# Design review: a nanobody against a bacterial antibiotic biosynthesis monooxygenase

Target, antibiotic biosynthesis monooxygenase: MIVEYIRYSIPEDGRDAFVDAYERAARALAASQHCLTYELSSCDEDPSQYVLRIEWDSSKGHLEGFRRSEHFRAFLPHIQPYVKAIAEMRHYTPTRVAGAGGGHASG

Starting nanobody (numbered sequentially, like the target): EVQLVESGGGLVQPGGSLTLSCAASGFSLGPVAMAWYRQAPGKKRELVAGIDYDGSTAYMDSVKGRFTISRDNAKNSVYLQMNSLRAEDTAVYYCARDLVLGFLPELGVLSWGQGTLVTVSS

Predicted starting complex, target first:
Amino acid sequence: MIVEYIRYSIPEDGRDAFVDAYERAARALAASQHCLTYELSSCDEDPSQYVLRIEWDSSKGHLEGFRRSEHFRAFLPHIQPYVKAIAEMRHYTPTRVAGAGGGHASG
Amino acid sequence: EVQLVESGGGLVQPGGSLTLSCAASGFSLGPVAMAWYRQAPGKKRELVAGIDYDGSTAYMDSVKGRFTISRDNAKNSVYLQMNSLRAEDTAVYYCARDLVLGFLPELGVLSWGQGTLVTVSS
């Protein structure tokens, strides 16, 4: 599994449109067998900042499976206007430190 | 501001070698796919070589074994080592930020450099 984090810096007048564009683009992520989860979050301390977190089944599933697929052709046009707003994009391999917190046990 | 600046082009004899460099600014090079494209007079721009964030590479058939793409994330730079140059390699070479390494160049290429001319002639 590989985790992709993409941080965006979005001007105030473009934030609603940015979230709407990602909602449309996320349909392509949801359709891909290689995308395990996705989440777009806004930063409470600085509302211009957003982080997209995507879990891919593998680097090969992301790069060869998704990016060479019809799903990526559907995804990219929605996001392309915002690529210049990317402030950071990183890929992480999960370590052994992961788990569910006590809040899940209550539920 | 995102900028890609190519250097290292010039005039070279057939069989010779050149190293092209691309210095990136305004973004961190490591998380993105990078590519070299070329455009000969009267021809469309074509992918020459690409390298993705995991280090995987792709080359056009006519340059395999002669050209090597590499990256140095500490220097925020991408390189194209060109060996055994031929007259057909004469073109303007462009560095590009390319999400898909040539699959959708109009939509997948996010930034282009200004280009560096390579001339191979006897």
């Amino acid at each position: 599994m590989i985790v992709e984090y993409i941080r965006y810096s979005i001007p105030e007048d473009g934030r609603d449109a940015f979230v709407d564009a990602y909602e449309r683009a996320a349909r392509a992520l949801a359709a891909s067998q290689h995308c395990l989860t996705y989440e777009l979050s806004s930063c409470d301390e600085d509302p211009s900042q957003y982080v997209l977190r995507i879990e891919w089944d593998s680097s090969k599933g992301h790069l060869e499976g998704f990016r060479r697929s019809e799903h990526f052709r559907a995804f990219l046009p929605h996001i392309q206007p915002y690529v210049k707003a990317i402030a950071e994009m990183r890929h992480y391999t999960p370590t052994r430190v992961a788990g569910a917190g006590g809040g899940h046990a209550s539920g | 501001e995102v900028q890609l600046v190519e250097s290292g082009g010039g005039l070279v004899q057939p069989g010779g070698s050149l190293t092209l460099s691309c210095a990136a600014s305004g973004f961190s090079l490591g998380p993105v796919a990078m590519a070299w494209y070329r455009q000969a007079p009267g021809k469309k721009r074509e992918l020459v070589a690409g390298i993705d964030y995991d280090g995987s590479t792709a080359y056009m058939d006519s340059v395999k074994g002669r050209f090597t793409i590499s990256r140095d994330n500490a220097k925020n730079s991408v390189y194209l080592q060109m060996n055994s140059l031929r007259a057909e390699d004469t073109a303007v070479y462009y560095c590009a930020r390319d999400l898909v390494l040539g699959f959708l160049p109009e939509l997948g290429v996010l930034s282009w450099g200004q280009g560096t001319l390579v001339t191979v002639s006897s």

All structures and binding outcomes here were computed predictions, not experimental measurements.

## 1. Y53S+L107Y

Y53S+L107Y was predicted to weaken binding, so the starting design remained the template. Binder Y53 had hydrogen-bonded to target S59 and H62 and rested against H62, L63 and H91, while binder L107 met target Q80. The mutant could not be placed reliably, leaving either the lost ring at 53 or the added bulk at 107 as a possible cause.

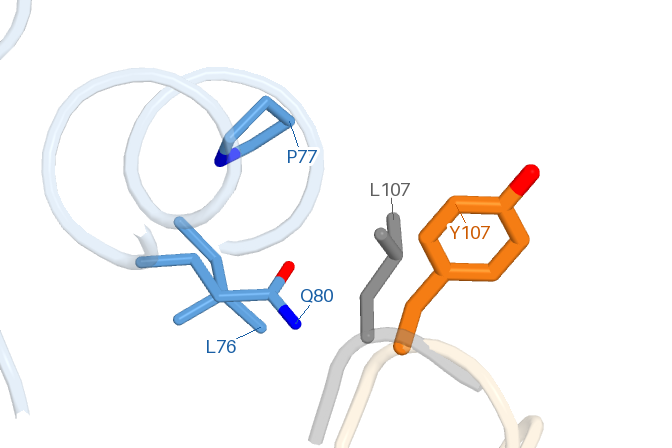
L107Y overlaid on the template's pose, with the old side chain gray, the new one orange, and target L76, P77 and Q80 blue. Dashes in these pictures mark polar contacts in a single prediction; the description keeps to bonds found in a majority of the models.

## 2. Y53F+E106Q

Predicted binding also weakened with Y53F+E106Q, which was dropped. Phenylalanine kept the ring but lacked tyrosine's hydrogen-bonding hydroxyl. Binder E106 had only grazed target Q80, making the hydroxyl the likelier loss, although the pose was uncertain and neither mutation was tested alone.

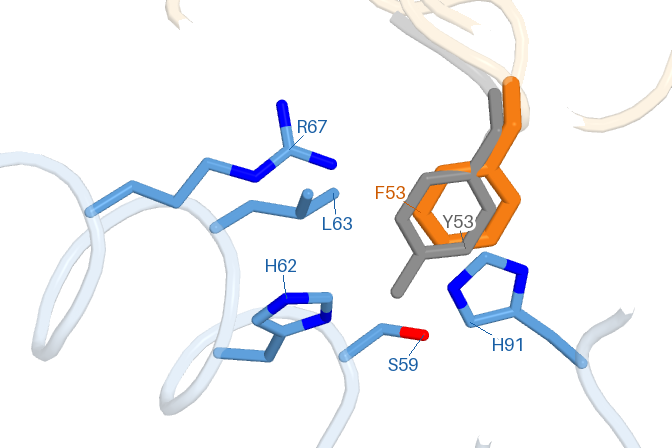
Y53F with target S59, H62, L63, R67 and H91.

## 3. V32F+V100D

V32F+V100D was predicted to strengthen binding and became the template. Each position kept its target partner, M89 for 32 and F72 for 100. Binder F103 and L107 newly reached target S69 and P77, respectively, while binder Y53 lost its hydrogen bond to target H62. The larger ring may have covered the methionine better, or aspartate may have suited the nearby target R67; their contributions could not be separated.

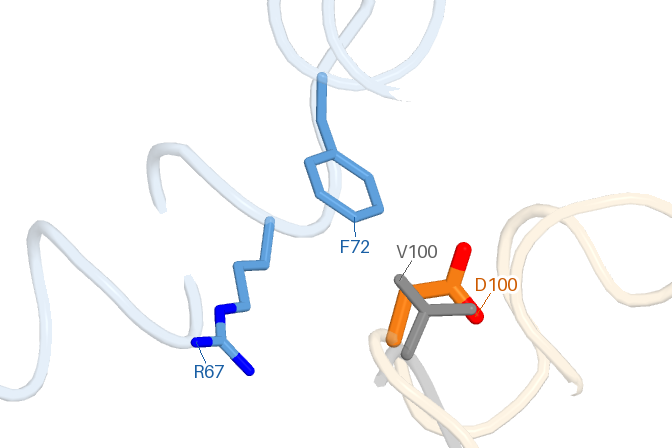
V100D with target R67 and F72.

## 4. L104P+L107Y

Modelled binding weakened sharply with L104P+L107Y, and the template stayed. Both CDR3 leucines had lain along a helical surface of the target, 104 on F72 and R73, and 107 on L76 and P77. No dependable pose emerged. Proline may have distorted the loop, or tyrosine may have fitted poorly.

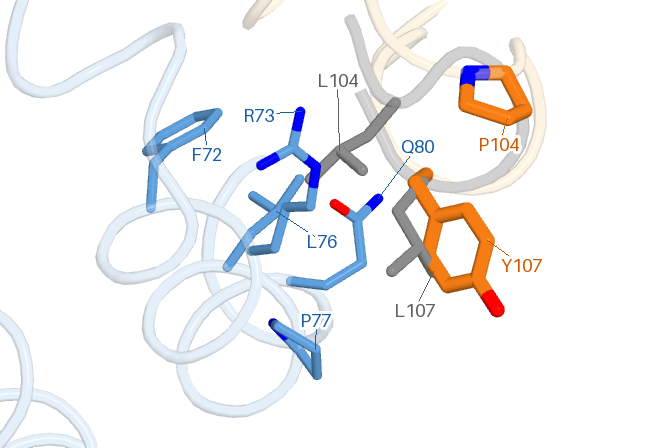
L104P+L107Y with target F72, R73, L76, P77 and Q80.

## 5. P31S

The single mutation P31S strengthened predicted binding and was carried forward. Proline had simply leaned on target M89, whereas serine hydrogen-bonded to that residue's backbone and to target R90. This strand apparently favored a small hydrogen-bonding partner over a rigid ring. Binder Y53 also traded its hydrogen bond to target S59 for one to H62.

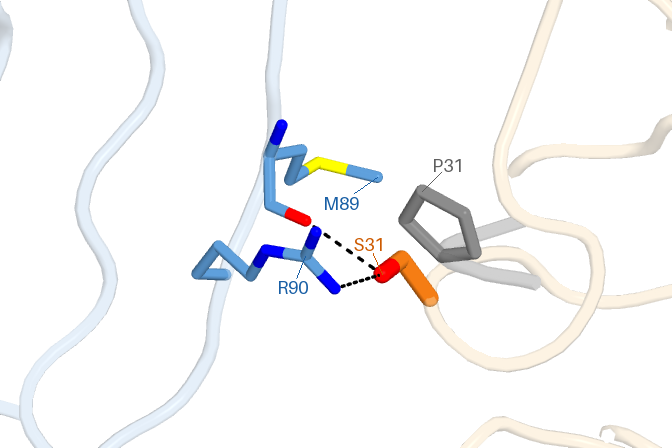
P31S with target M89 and R90.

## 6. F103R+L110T

F103R+L110T was predicted to weaken binding and was set aside. Binder R103 still touched target R68 but no longer S69, and binder T110 stayed on target V83. Arginine beside arginine may have been unfavorable, and threonine offered less nonpolar surface. Binder L107 also left target P77. Gains elsewhere, including a salt bridge from binder D52 to target R67, did not compensate.

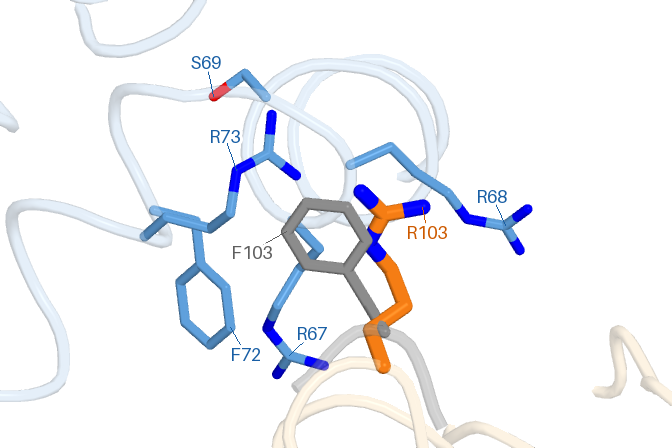
F103R with target R67, R68, S69, F72 and R73.

## 7. Y53S+L104D

With Y53S+L104D, predicted binding became much weaker, and neither mutation was kept. Serine removed the ring lodged among target S59, H62, L63 and H91, while aspartate put a charge where leucine had covered target F72, R73 and L76. Either could have been costly, but the mutant had no trustworthy pose to inspect.

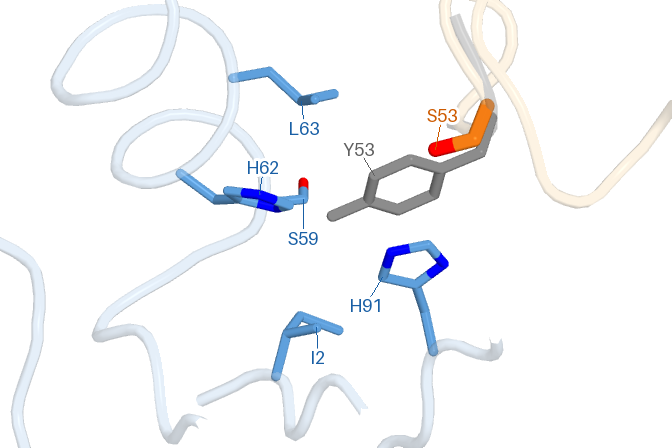
Y53S overlaid on the template's pose, with target I2, S59, H62, L63 and H91.

## 8. S28R+S31G

S28R+S31G was predicted to strengthen binding, making it the new template. Glycine gave up serine's hydrogen bond to target R90 but bonded to target M89 backbone to backbone, and binder F32 spread onto target I86 and E88. Binder S28 had brushed target R90, whereas R28 found no lasting partner. A closer fit of CDR1 against the strand was plausible, though glycine's effect was not isolated.

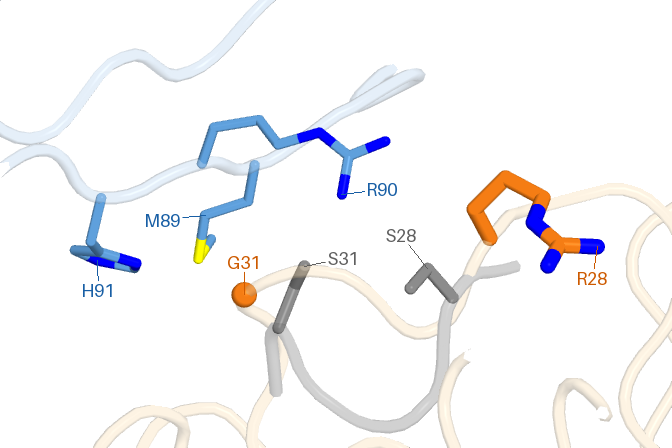
S28R+S31G with target M89, R90 and H91.

## 9. L99V+F103G

L99V+F103G weakened computed binding and was not retained. Binder V99 preserved the backbone hydrogen bond to target R67 and added contact with F72, but glycine lost the ring's hold on target R68 and F72. Binder L104 also came off target F72 and L76, and binder L107 off target P77, suggesting that the ring had helped seat CDR3.

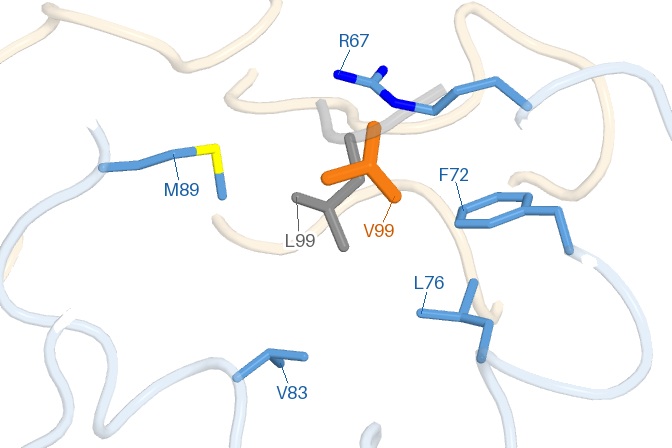
L99V with target R67, F72, L76, V83 and M89.

## 10. G31R

On its own, G31R was predicted to weaken binding greatly, so glycine stayed. The template's backbone pairing with target M89 gave way to an uncertain pose. Together with the proline and serine results, this suggested that position 31 needed a small residue to approach the strand.

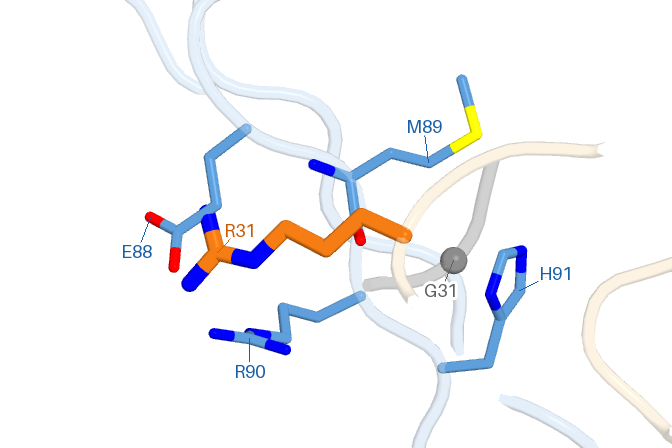
G31R overlaid on the template's pose, with target E88, M89, R90 and H91.

## 11. L99F+L104P

The prediction for L99F+L104P was weaker binding, and the template was unchanged. Binder F99 kept the backbone bond to target R67 and reached F72, L76 and I86. Proline, however, lost leucine's contacts with target F72, R73 and L76, and binder D100 and F103 let go of target R68. Those losses may have outweighed the added packing.

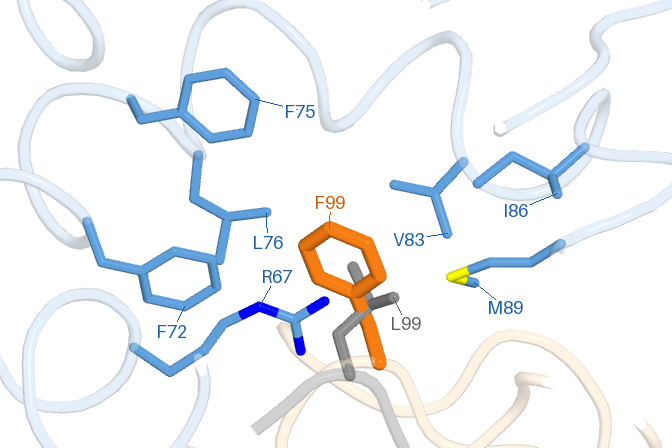
L99F with target R67, F72, F75, L76, V83, I86 and M89.

## 12. D54G+S56T

D54G+S56T markedly weakened predicted binding and was discarded. Binder D54 had rested on target L63, with binder S56 at its fringe, and neither replacement held a contact. Binder Y53 also slipped off target S59. Glycine may have loosened CDR2, but these modest changes did not explain so large an effect.

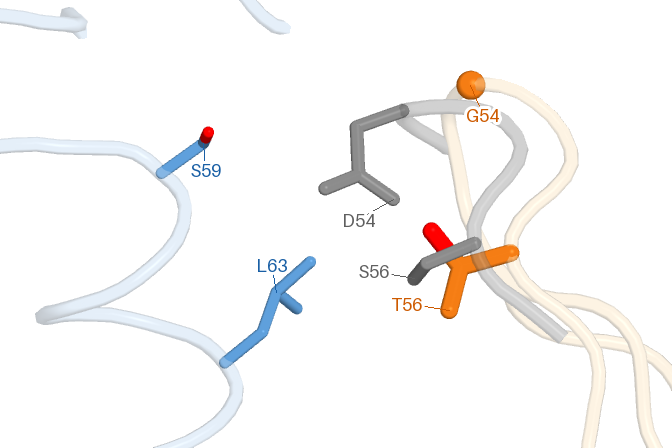
D54G+S56T with target S59 and L63.

## 13. F103T+G108I

Binding was predicted to weaken with F103T+G108I, which was not adopted. Isoleucine settled on target L76, which glycine had hardly reached, but threonine lost the ring's contacts with target R68 and F72. Binder D100 lost those same partners, and binder L104 left target R73. Again, the ring at 103 appeared to support its neighbors.

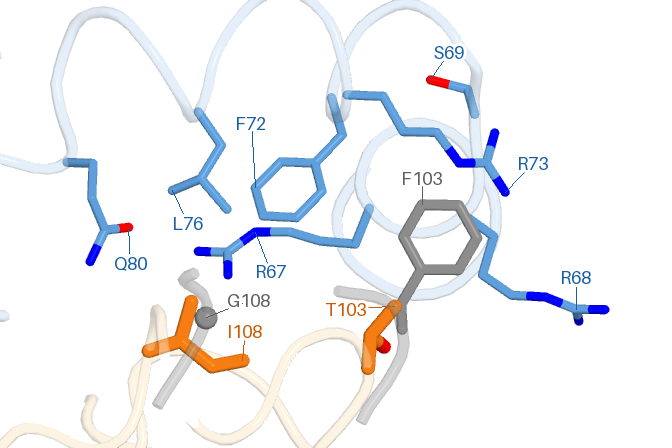
F103T+G108I with target R67, R68, S69, F72, R73, L76 and Q80.

## 14. Y53N

Y53N alone severely weakened modelled binding, so tyrosine was retained. The mutant found no reliable placement. Asparagine could still offer hydrogen bonds, but was probably too small and polar to replace a ring spanning target S59, H62, L63 and H91.

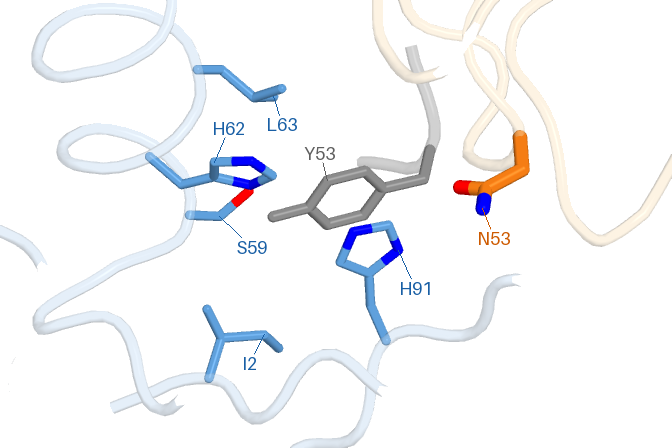
Y53N with target I2, S59, H62, L63 and H91.

## 15. F32L+D52L

F32L+D52L was predicted to weaken binding and went no further. Binder L32 kept target M89 but lost I86 and E88, and binder G31 lost its backbone bond to that strand. Binder L52 still touched target L63 but could not form aspartate's salt bridge with target R67. Either the reduced reach or the missing charge could have been responsible.

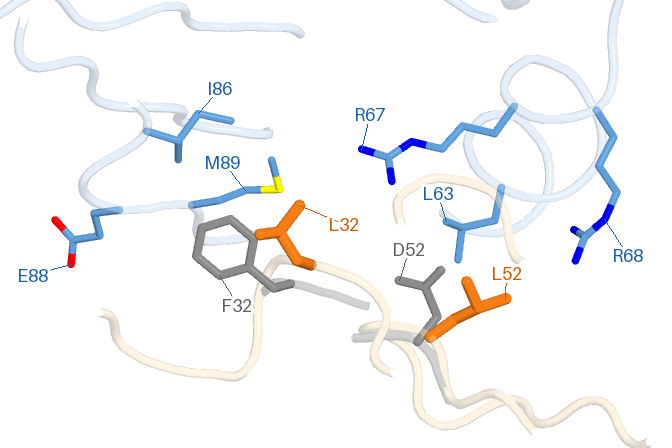
F32L+D52L with target L63, R67, R68, I86, E88 and M89.

## 16. L101Q+L110E

L101Q+L110E weakened predicted binding, leaving the template in place. Glutamine lost a marginal contact with target R68, while glutamate lay against target V83 and K84 without forming a salt bridge. Binder G31 and D100 lost their backbone hydrogen bonds, and binder F103 left target F72. A charge beside the valine may have shifted the fit.

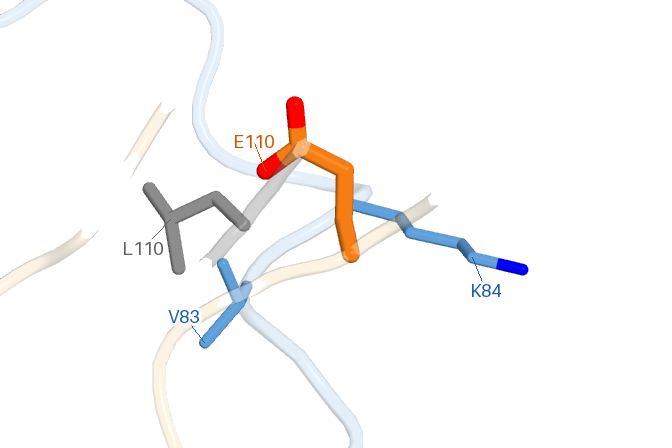
L110E with target V83 and K84.

## The best design and what the predictions favored

Mutant 8 ranked highest, carrying S28R+P31G+V32F+V100D relative to the start. It was predicted to bind far more strongly than the starting design, with moderate confidence in its interface.

Final sequence: EVQLVESGGGLVQPGGSLTLSCAASGFRLGGFAMAWYRQAPGKKRELVAGIDYDGSTAYMDSVKGRFTISRDNAKNSVYLQMNSLRAEDTAVYYCARDLDLGFLPELGVLSWGQGTLVTVSS

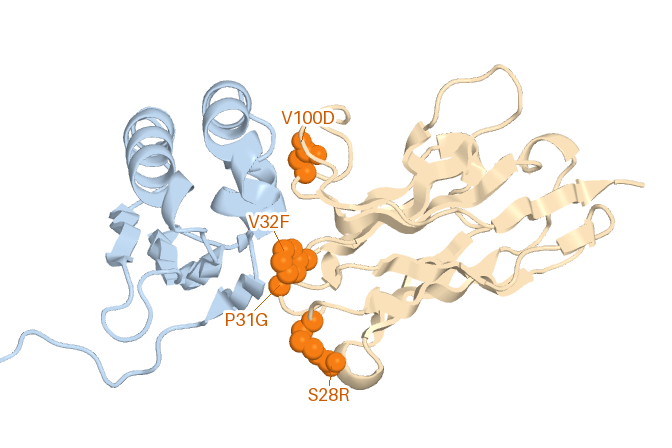
The final complex, with the target pale blue, the binder pale orange and side chains differing from the start as orange spheres.

In CDR1, the predictions favored glycine at 31, pairing with the backbone of target M89, and an aromatic ring at 32 across target I86, E88 and M89. In CDR2, they favored tyrosine at 53, flanked by aspartates at 52, bridging to target R67, and at 54, against target L63. Only positions 31 and 53 were tested by single mutations, so their evidence was firmest.

In CDR3, the preferred design anchored the backbone of L99 and D100 to target R67 and R68. Its hydrophobic F103, L104, L107 and L110 covered the target surface around F72, L76, P77 and V83.

The predictions argued against bulk at 31, replacing the rings at 53 or 103, glycine at 54, proline at 104, and polar or charged substitutes in that hydrophobic row. Extra packing at one position did not pay when established contacts were lost elsewhere.